# Mutations in an antibody Fv against a Bacteroidales MORN repeat protein

A glutamate marks this site on a MORN repeat protein from Bacteroidales, sitting beside a leucine in a short loop between strands. The binder was an antibody Fv, numbered sequentially along each chain. All structures and binding effects here were computed, and none was measured at the bench.

Target sequence: MKSCTYTKDELGNDVAIYSNGFTFTGILNNSNPVKGTIKDDKGHLVYEGEIECDIYQYFQQYQKSGRTIKTKK

Starting design: VH: QVQLVESGPALVKPTQTLTLTCSFSGFSLDSDEVILSWIRQPPGKALEWLALILGNDKKRYSSSLKTRLTISKDTSKSQVVLTMTNMDPVDTATYYCARLPRVAGDPEGNLGLWGRGTLVTVSS VL: QPVLTQPPSASGTPGQRVTISCSGSSSNIGEYIVSWYQQVPGTAPKLLIYGNIIRASGVPDRFSGSKSATSASLAISGLQSEDEADYYCAATDSSLGGSKVFGGGTKLTVL

Backbone model:
Amino acid sequence: MKSCTYTKDELGNDVAIYSNGFTFTGILNNSNPVKGTIKDDKGHLVYEGEIECDIYQYFQQYQKSGRTIKTKK
Amino acid sequence: QVQLVESGPALVKPTQTLTLTCSFSGFSLDSDEVILSWIRQPPGKALEWLALILGNDKKRYSSSLKTRLTISKDTSKSQVVLTMTNMDPVDTATYYCARLPRVAGDPEGNLGLWGRGTLVTVSS
Amino acid sequence: QPVLTQPPSASGTPGQRVTISCSGSSSNIGEYIVSWYQQVPGTAPKLLIYGNIIRASGVPDRFSGSKSATSASLAISGLQSEDEADYYCAATDSSLGGSKVFGGGTKLTVL
């Protein structure tokens, strides 16, 4: 079962809020993140850019390193 | 070090226009990620939202009070101003300036900081 | 007449877990994120929870938020005397032109 809530933020923009408190804001396609911003449960930046793999891989990488994942450039 | 300070306190007469200034420091109001808002609380009663303004100057108003409210900002003075026309004794309340949280915003903005509030009394 | 409905009071003893409900509709809680505020008497409100479940900076782990359908809940575990305060839920309401709305507030007493 997915542990994710799709809702509107404070201004009416679409957001995904995950059960671990991580969030995604940006472009979704069929509820799948495509491009945008991932933040941790304290609001710190995890990753920003194109979502090139399953978003839970970004969560795992960040949780292991404790550092923002760099974009390709 | 983020601060919000409301002007006042104020004593106004019925039908007069209230003008409140929120002076802020420790952040910039120059993007759509920052929300400044006015909320009031009559003595012993619940919080009531009035208006908000974004750094890009977009504004929203309480649907029930919108004909009486104007919110504006002066970026050069780090101030947000609320005017409320045709004041009535039922408008007596503590008025708060607040920075509202954003899921998409920086962690600093998610402190949800409120000013200490200012009492506005409308005489009978 | 607050758009969001909260019980007017709640109580508990130190160490207990207390929940405070917030009932809304499809146009507010059912559609938008929920925030929770604490107001100690005589002071300004303080943000506890935003984004339904995300604790604001400096808020202890014993505070948690949840949301299901058109209702939200604030839970306080390990209740302490300092938790005695008024608690408000908040959301946006599309039926009111995108207005922010608050619950009527819940006075929590620690016995």

At the start, heavy-chain R102 formed salt bridges with target D9 and E10, while heavy-chain I35, L54 and R60 surrounded target L11. Light-chain E31 and I33 paired with the backbone of target K8, and CDR-H3 reached toward target K39 through H44.

## Trial 1: heavy-chain D106T

The predicted binding outlook for D106T was neutral. The CDR-H3 aspartate had only grazed target K39, and threonine grazed K39 and G43. Heavy-chain R102 lost its salt bridge to target E10 at no evident cost. The starting design remained the running best.

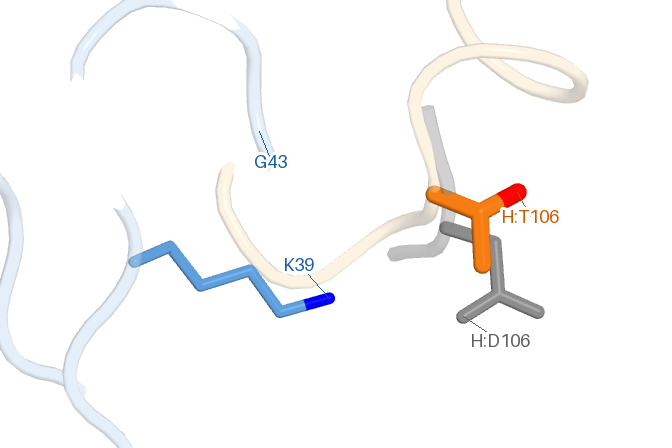
Heavy-chain D106T near target K39 and G43, with the old side chain gray, the new one orange and target residues blue. These views use one predicted model apiece and draw its polar contacts as dashes; some don't hold up in repeat predictions, and the text doesn't count them.

## Trial 2: heavy-chain S31T

Following S31T, the Fv was predicted to bind about as strongly as before. Neither side chain at this CDR-H1 position kept in touch with the target. The salt bridge from heavy-chain R102 to target E10 again disappeared, suggesting it was dispensable. The mutation was dropped.

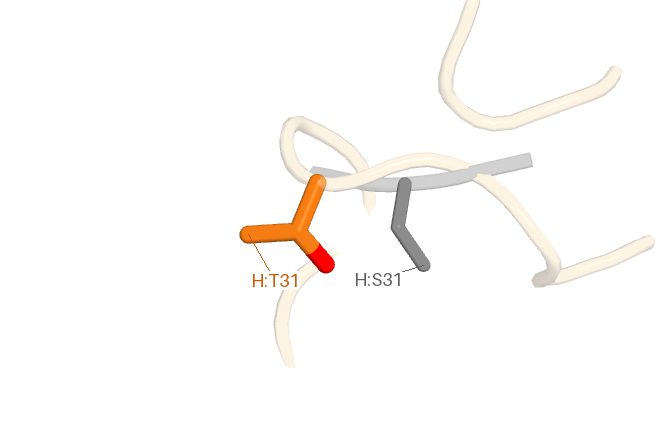
Heavy-chain S31T, with no target residue near enough to draw.

## Trial 3: heavy-chain R60Y

With R60Y, computed affinity roughly held. The CDR-H2 arginine had rested against target L11 and hydrogen-bonded to its backbone. Tyrosine did neither, so those contacts apparently added little overall. The running best was unchanged.

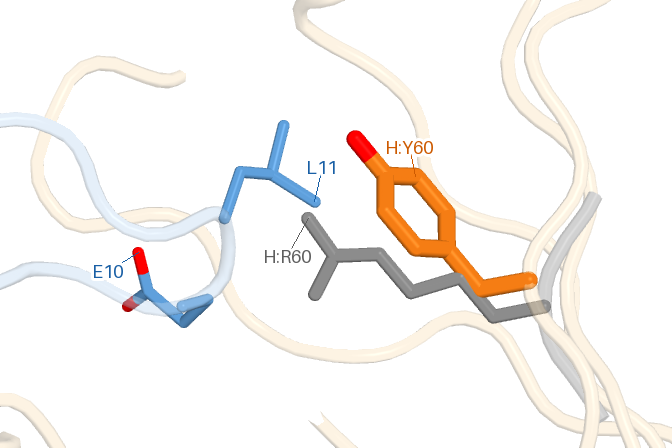
Heavy-chain R60Y with target E10 and L11.

## Trial 4: heavy-chain R102W/V103S

Against the running best, R102W/V103S was predicted to bind far more weakly. It could not be placed reliably on the target. Arginine had supplied a positive charge beside target D9 and E10, and valine had touched target T23. Losing either could have mattered, as could the bulk of tryptophan. Both mutations were dropped.

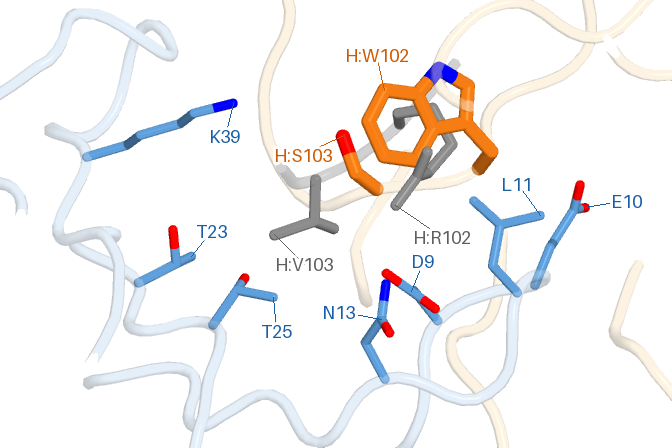
Heavy-chain R102W/V103S with target D9, E10, L11, N13, T23, T25 and K39.

## Trial 5: heavy-chain P107Y/light-chain I33F

The computed outlook for P107Y/I33F was strongly negative, and the binding mode became uncertain. Proline had lain against target G43 and H44, and isoleucine against target T7, D9 and E10. An aromatic ring may have crowded either spot, but the effects could not be separated. Neither mutation was kept.

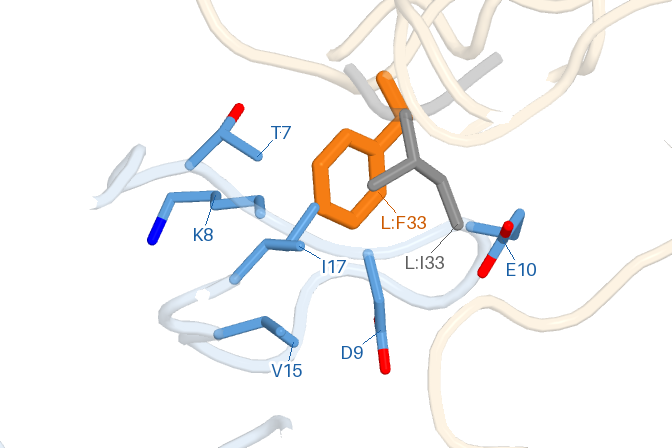
Light-chain I33F with target T7, K8, D9, E10, V15 and I17.

## Trial 6: heavy-chain V103T/light-chain I33V

Following V103T/I33V, the Fv was predicted to bind more strongly. Threonine kept valine's backbone hydrogen bond to target E10, added one through its hydroxyl, and leaned on target V15 and I17 instead of T23. The light-chain valine gave up target T7 but retained the K8 backbone pairing and contact with D9 and E10. Heavy-chain R102 lost its E10 salt bridge and settled against D9.

A hydroxyl suits a neighboring carboxylate, though the gain could not be assigned to either mutation alone. The pair became the running best.

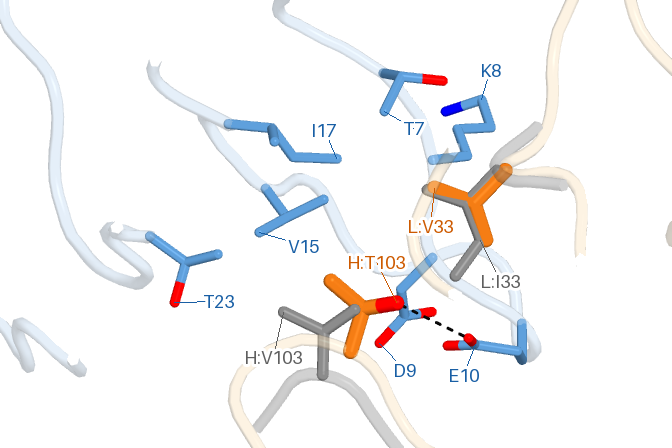
Heavy-chain V103T and light-chain I33V with target T7, K8, D9, E10, V15, I17 and T23.

## Trial 7: light-chain V33D/Y50N

As a result of V33D/Y50N, predicted affinity fell sharply. No dependable complex emerged. Aspartate would bring a negative charge beside target D9 and E10, a plausible source of repulsion. The framework tyrosine had only brushed target E10 and D41, but its loss may also have counted. Both were discarded.

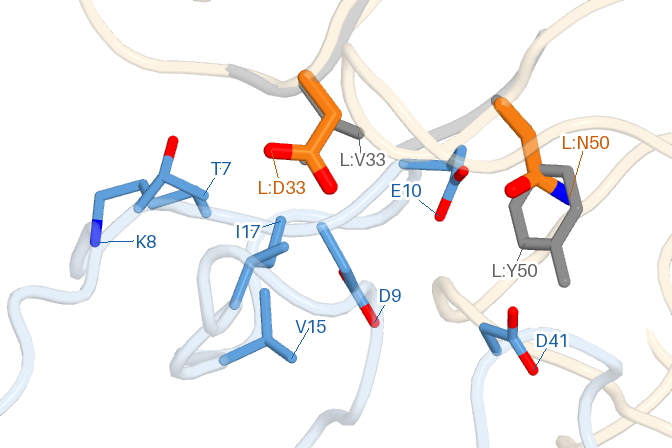
Light-chain V33D/Y50N laid onto the earlier design's pose, with target T7, K8, D9, E10, V15, I17 and D41.

## Trial 8: heavy-chain I35L

The I35L variant was modelled as a weaker binder than the running best. Both CDR-H1 side chains touched target L11, and heavy-chain E33 even gained a salt bridge to target K39. The contacts did not explain the decline. Isoleucine stayed.

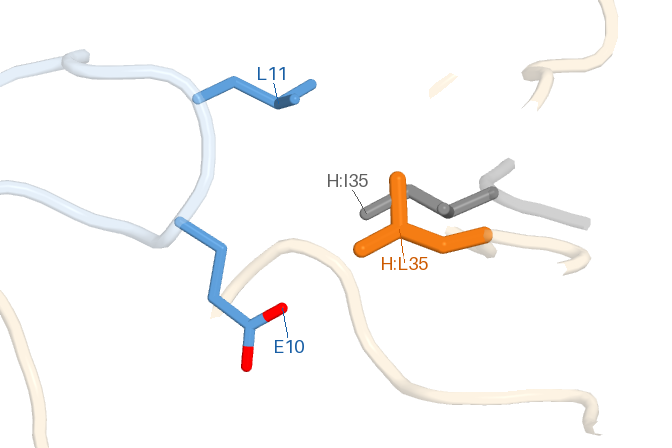
Heavy-chain I35L with target E10 and L11.

## Trial 9: heavy-chain T103S

The predicted outlook for T103S was negative. Serine preserved the hydrogen bonds to target E10 but lost contact with V15 and I17, and heavy-chain R102 no longer rested against target D9. Threonine's methyl group probably mattered because it reached that nonpolar strand surface. Threonine was retained.

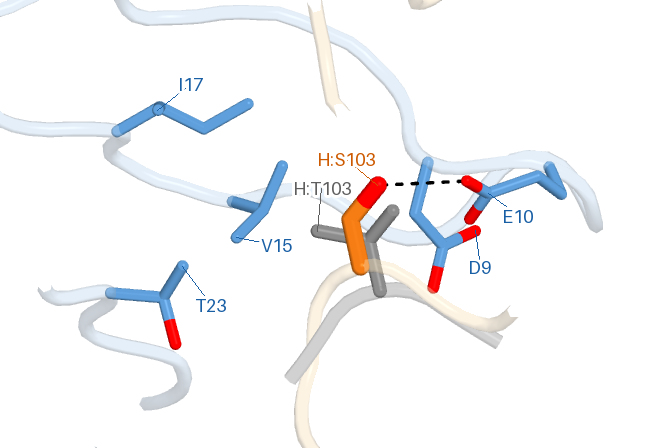
Heavy-chain T103S with target D9, E10, V15, I17 and T23.

## Trial 10: heavy-chain P101K

Following P101K, the Fv was expected to bind far more weakly. Proline had only skimmed target E10, yet the lysine variant had no reliable placement, despite a charge that might complement glutamate. Proline may have been holding CDR-H3 in shape, and it stayed.

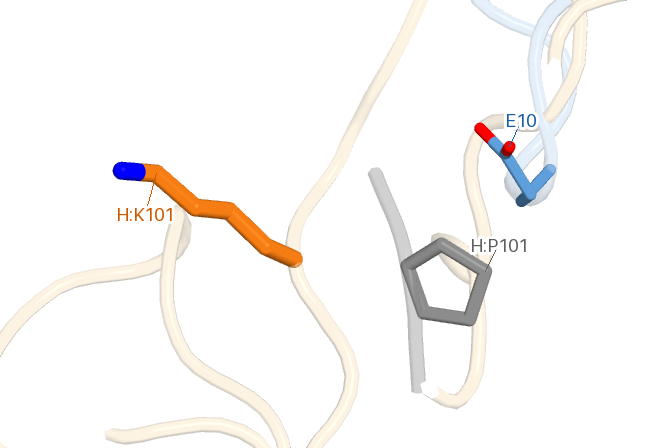
Heavy-chain P101K laid onto the earlier design's pose, with target E10.

## Trial 11: light-chain V33A

As a result of V33A, computed affinity decreased. Alanine's backbone hydrogen-bonded to target T7, but valine's pairing with K8 and contact with D9 and E10 were gone. Heavy-chain contacts shifted too: A104 lost its hydrogen bond to target K39, while E33 gained a salt bridge there. Alanine seemed too small to seat the target loop, and was dropped.

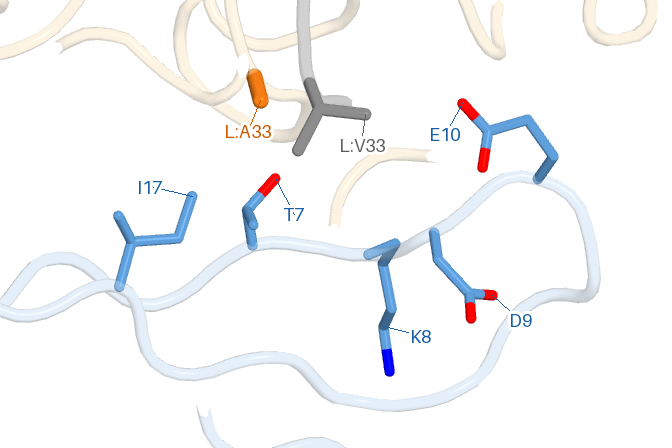
Light-chain V33A with target T7, K8, D9, E10 and I17.

## Trial 12: heavy-chain R60S

Compared with the running best, R60S was predicted to bind more tightly. Serine gave up arginine's contacts with target L11 and formed no lasting ones of its own, so the contacts did not account for the gain. Tyrosine had shed the same contacts with a neutral outcome in an earlier background, so small size may have helped. R60S was carried forward.

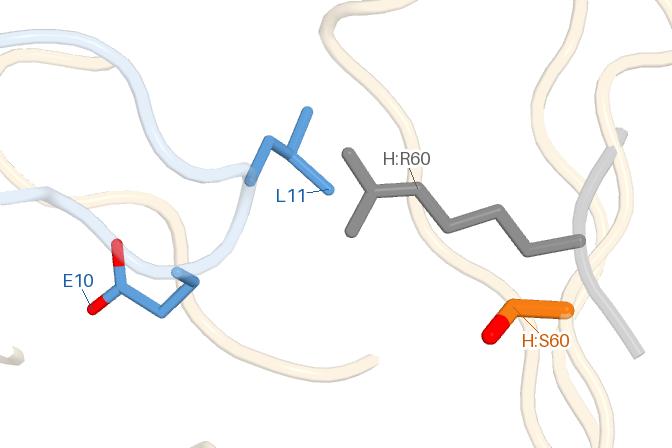
Heavy-chain R60S with target E10 and L11.

## Trial 13: heavy-chain I35L

In the R60S background, the computed outlook for I35L was strongly negative. This time leucine lost touch with target L11, although light-chain V33 gained contact with target T7. Both I35L trials suggested that isoleucine's branching fitted better, perhaps more so without the arginine beside L11. The running best stood.

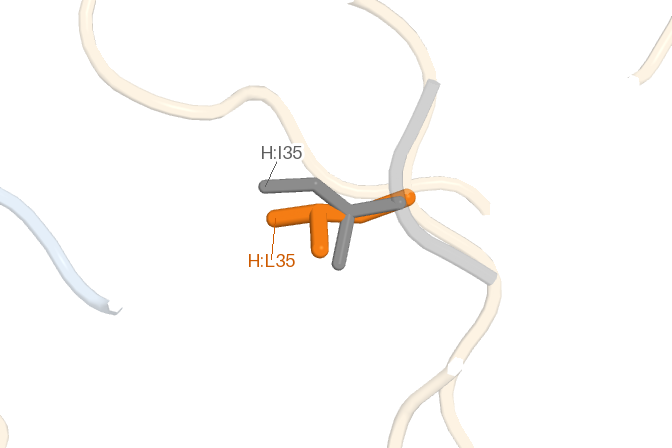
Heavy-chain I35L, with the old binder laid onto the new pose and no target residue near enough to draw.

## Trial 14: heavy-chain N110R

Following N110R, the Fv was predicted to bind more strongly. The CDR-H3 asparagine had made no persistent target contact. Arginine hydrogen-bonded to the backbone of target D40 and D41 and lay along K42 and G43. Its length and hydrogen-bond donors probably suited that loop's exposed carbonyls. N110R joined the running best.

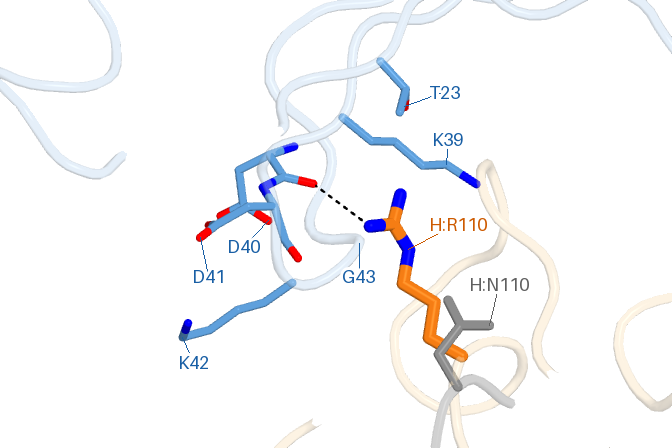
Heavy-chain N110R with target T23, K39, D40, D41, K42 and G43.

## Trial 15: heavy-chain G105S

As a result of G105S, modelled affinity dropped steeply. Glycine had lightly touched target K39 and G43, and serine grazed only K39. Heavy-chain R110 lost its hydrogen bonds to target D40 and D41 and its contact with G43, which gains near target T23 and E10 did not offset. Glycine may have allowed the bend that positioned R110, and it was kept.

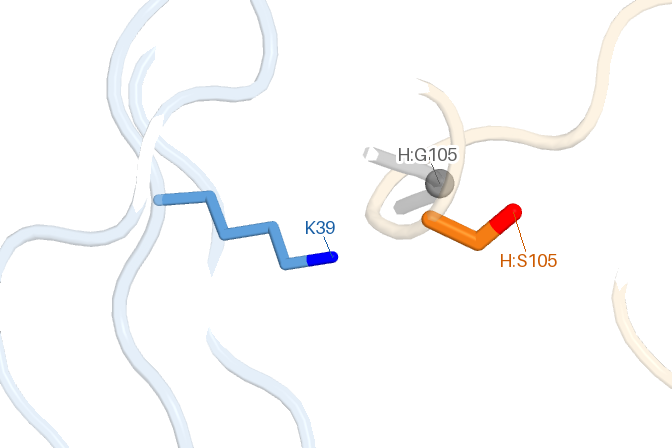
Heavy-chain G105S with target K39.

## Trial 16: heavy-chain T103S/light-chain T92N

Beside the running best, T103S/T92N was predicted to bind far more weakly. Its position on the target was unresolved. The heavy-chain threonine had engaged target E10 and I17, whereas the light-chain threonine had only grazed E10. T103S alone had already been unfavorable, but the share due to T92N was unknown. Neither was kept.

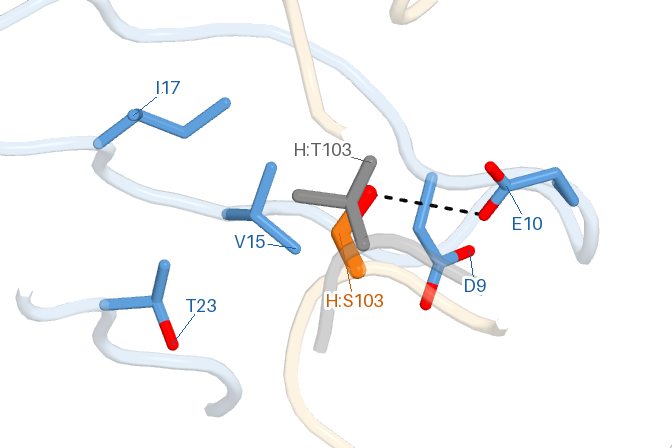
Heavy-chain T103S with target D9, E10, V15, I17 and T23.

## The final design

The best design overall came from trial 14 and carried heavy-chain R60S/V103T/N110R and light-chain I33V. It was predicted to bind far better than the start, with a confidently modelled interface.

Final design: VH: QVQLVESGPALVKPTQTLTLTCSFSGFSLDSDEVILSWIRQPPGKALEWLALILGNDKKSYSSSLKTRLTISKDTSKSQVVLTMTNMDPVDTATYYCARLPRTAGDPEGRLGLWGRGTLVTVSS VL: QPVLTQPPSASGTPGQRVTISCSGSSSNIGEYVVSWYQQVPGTAPKLLIYGNIIRASGVPDRFSGSKSATSASLAISGLQSEDEADYYCAATDSSLGGSKVFGGGTKLTVL

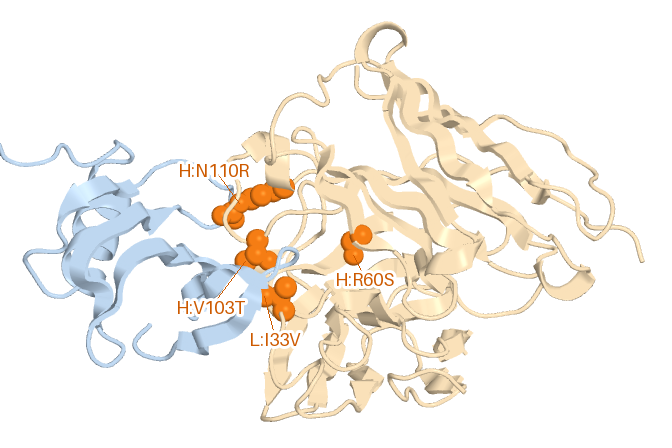
The final complex, with the target pale blue, the binder pale orange and side chains that differ from the start as orange spheres.

## What this target wants

The predictions favored a close fit around target K8 through L11. Heavy-chain T103 offered both a hydroxyl for target E10 and a methyl for I17. Heavy-chain I35, L54 and R102 enclosed target L11, although the starting salt bridges of R102 did not persist. Light-chain 33 suited a medium, branched, nonpolar side chain, with its backbone and that of light-chain E31 paired to target K8. At the target's D40 through H44 loop, the models favored a long hydrogen-bond donor at heavy-chain 110, alongside heavy-chain P107. A small serine was preferred at heavy-chain 60.

The predictions argued against replacing heavy-chain P101 or G105, which probably shaped CDR-H3, and against leucine at heavy-chain 35, serine at heavy-chain 103 or alanine at light-chain 33. Aromatics at heavy-chain 102 or 107, and an aromatic or acidic residue at light-chain 33, also looked risky, but were tested only in pairs of mutations.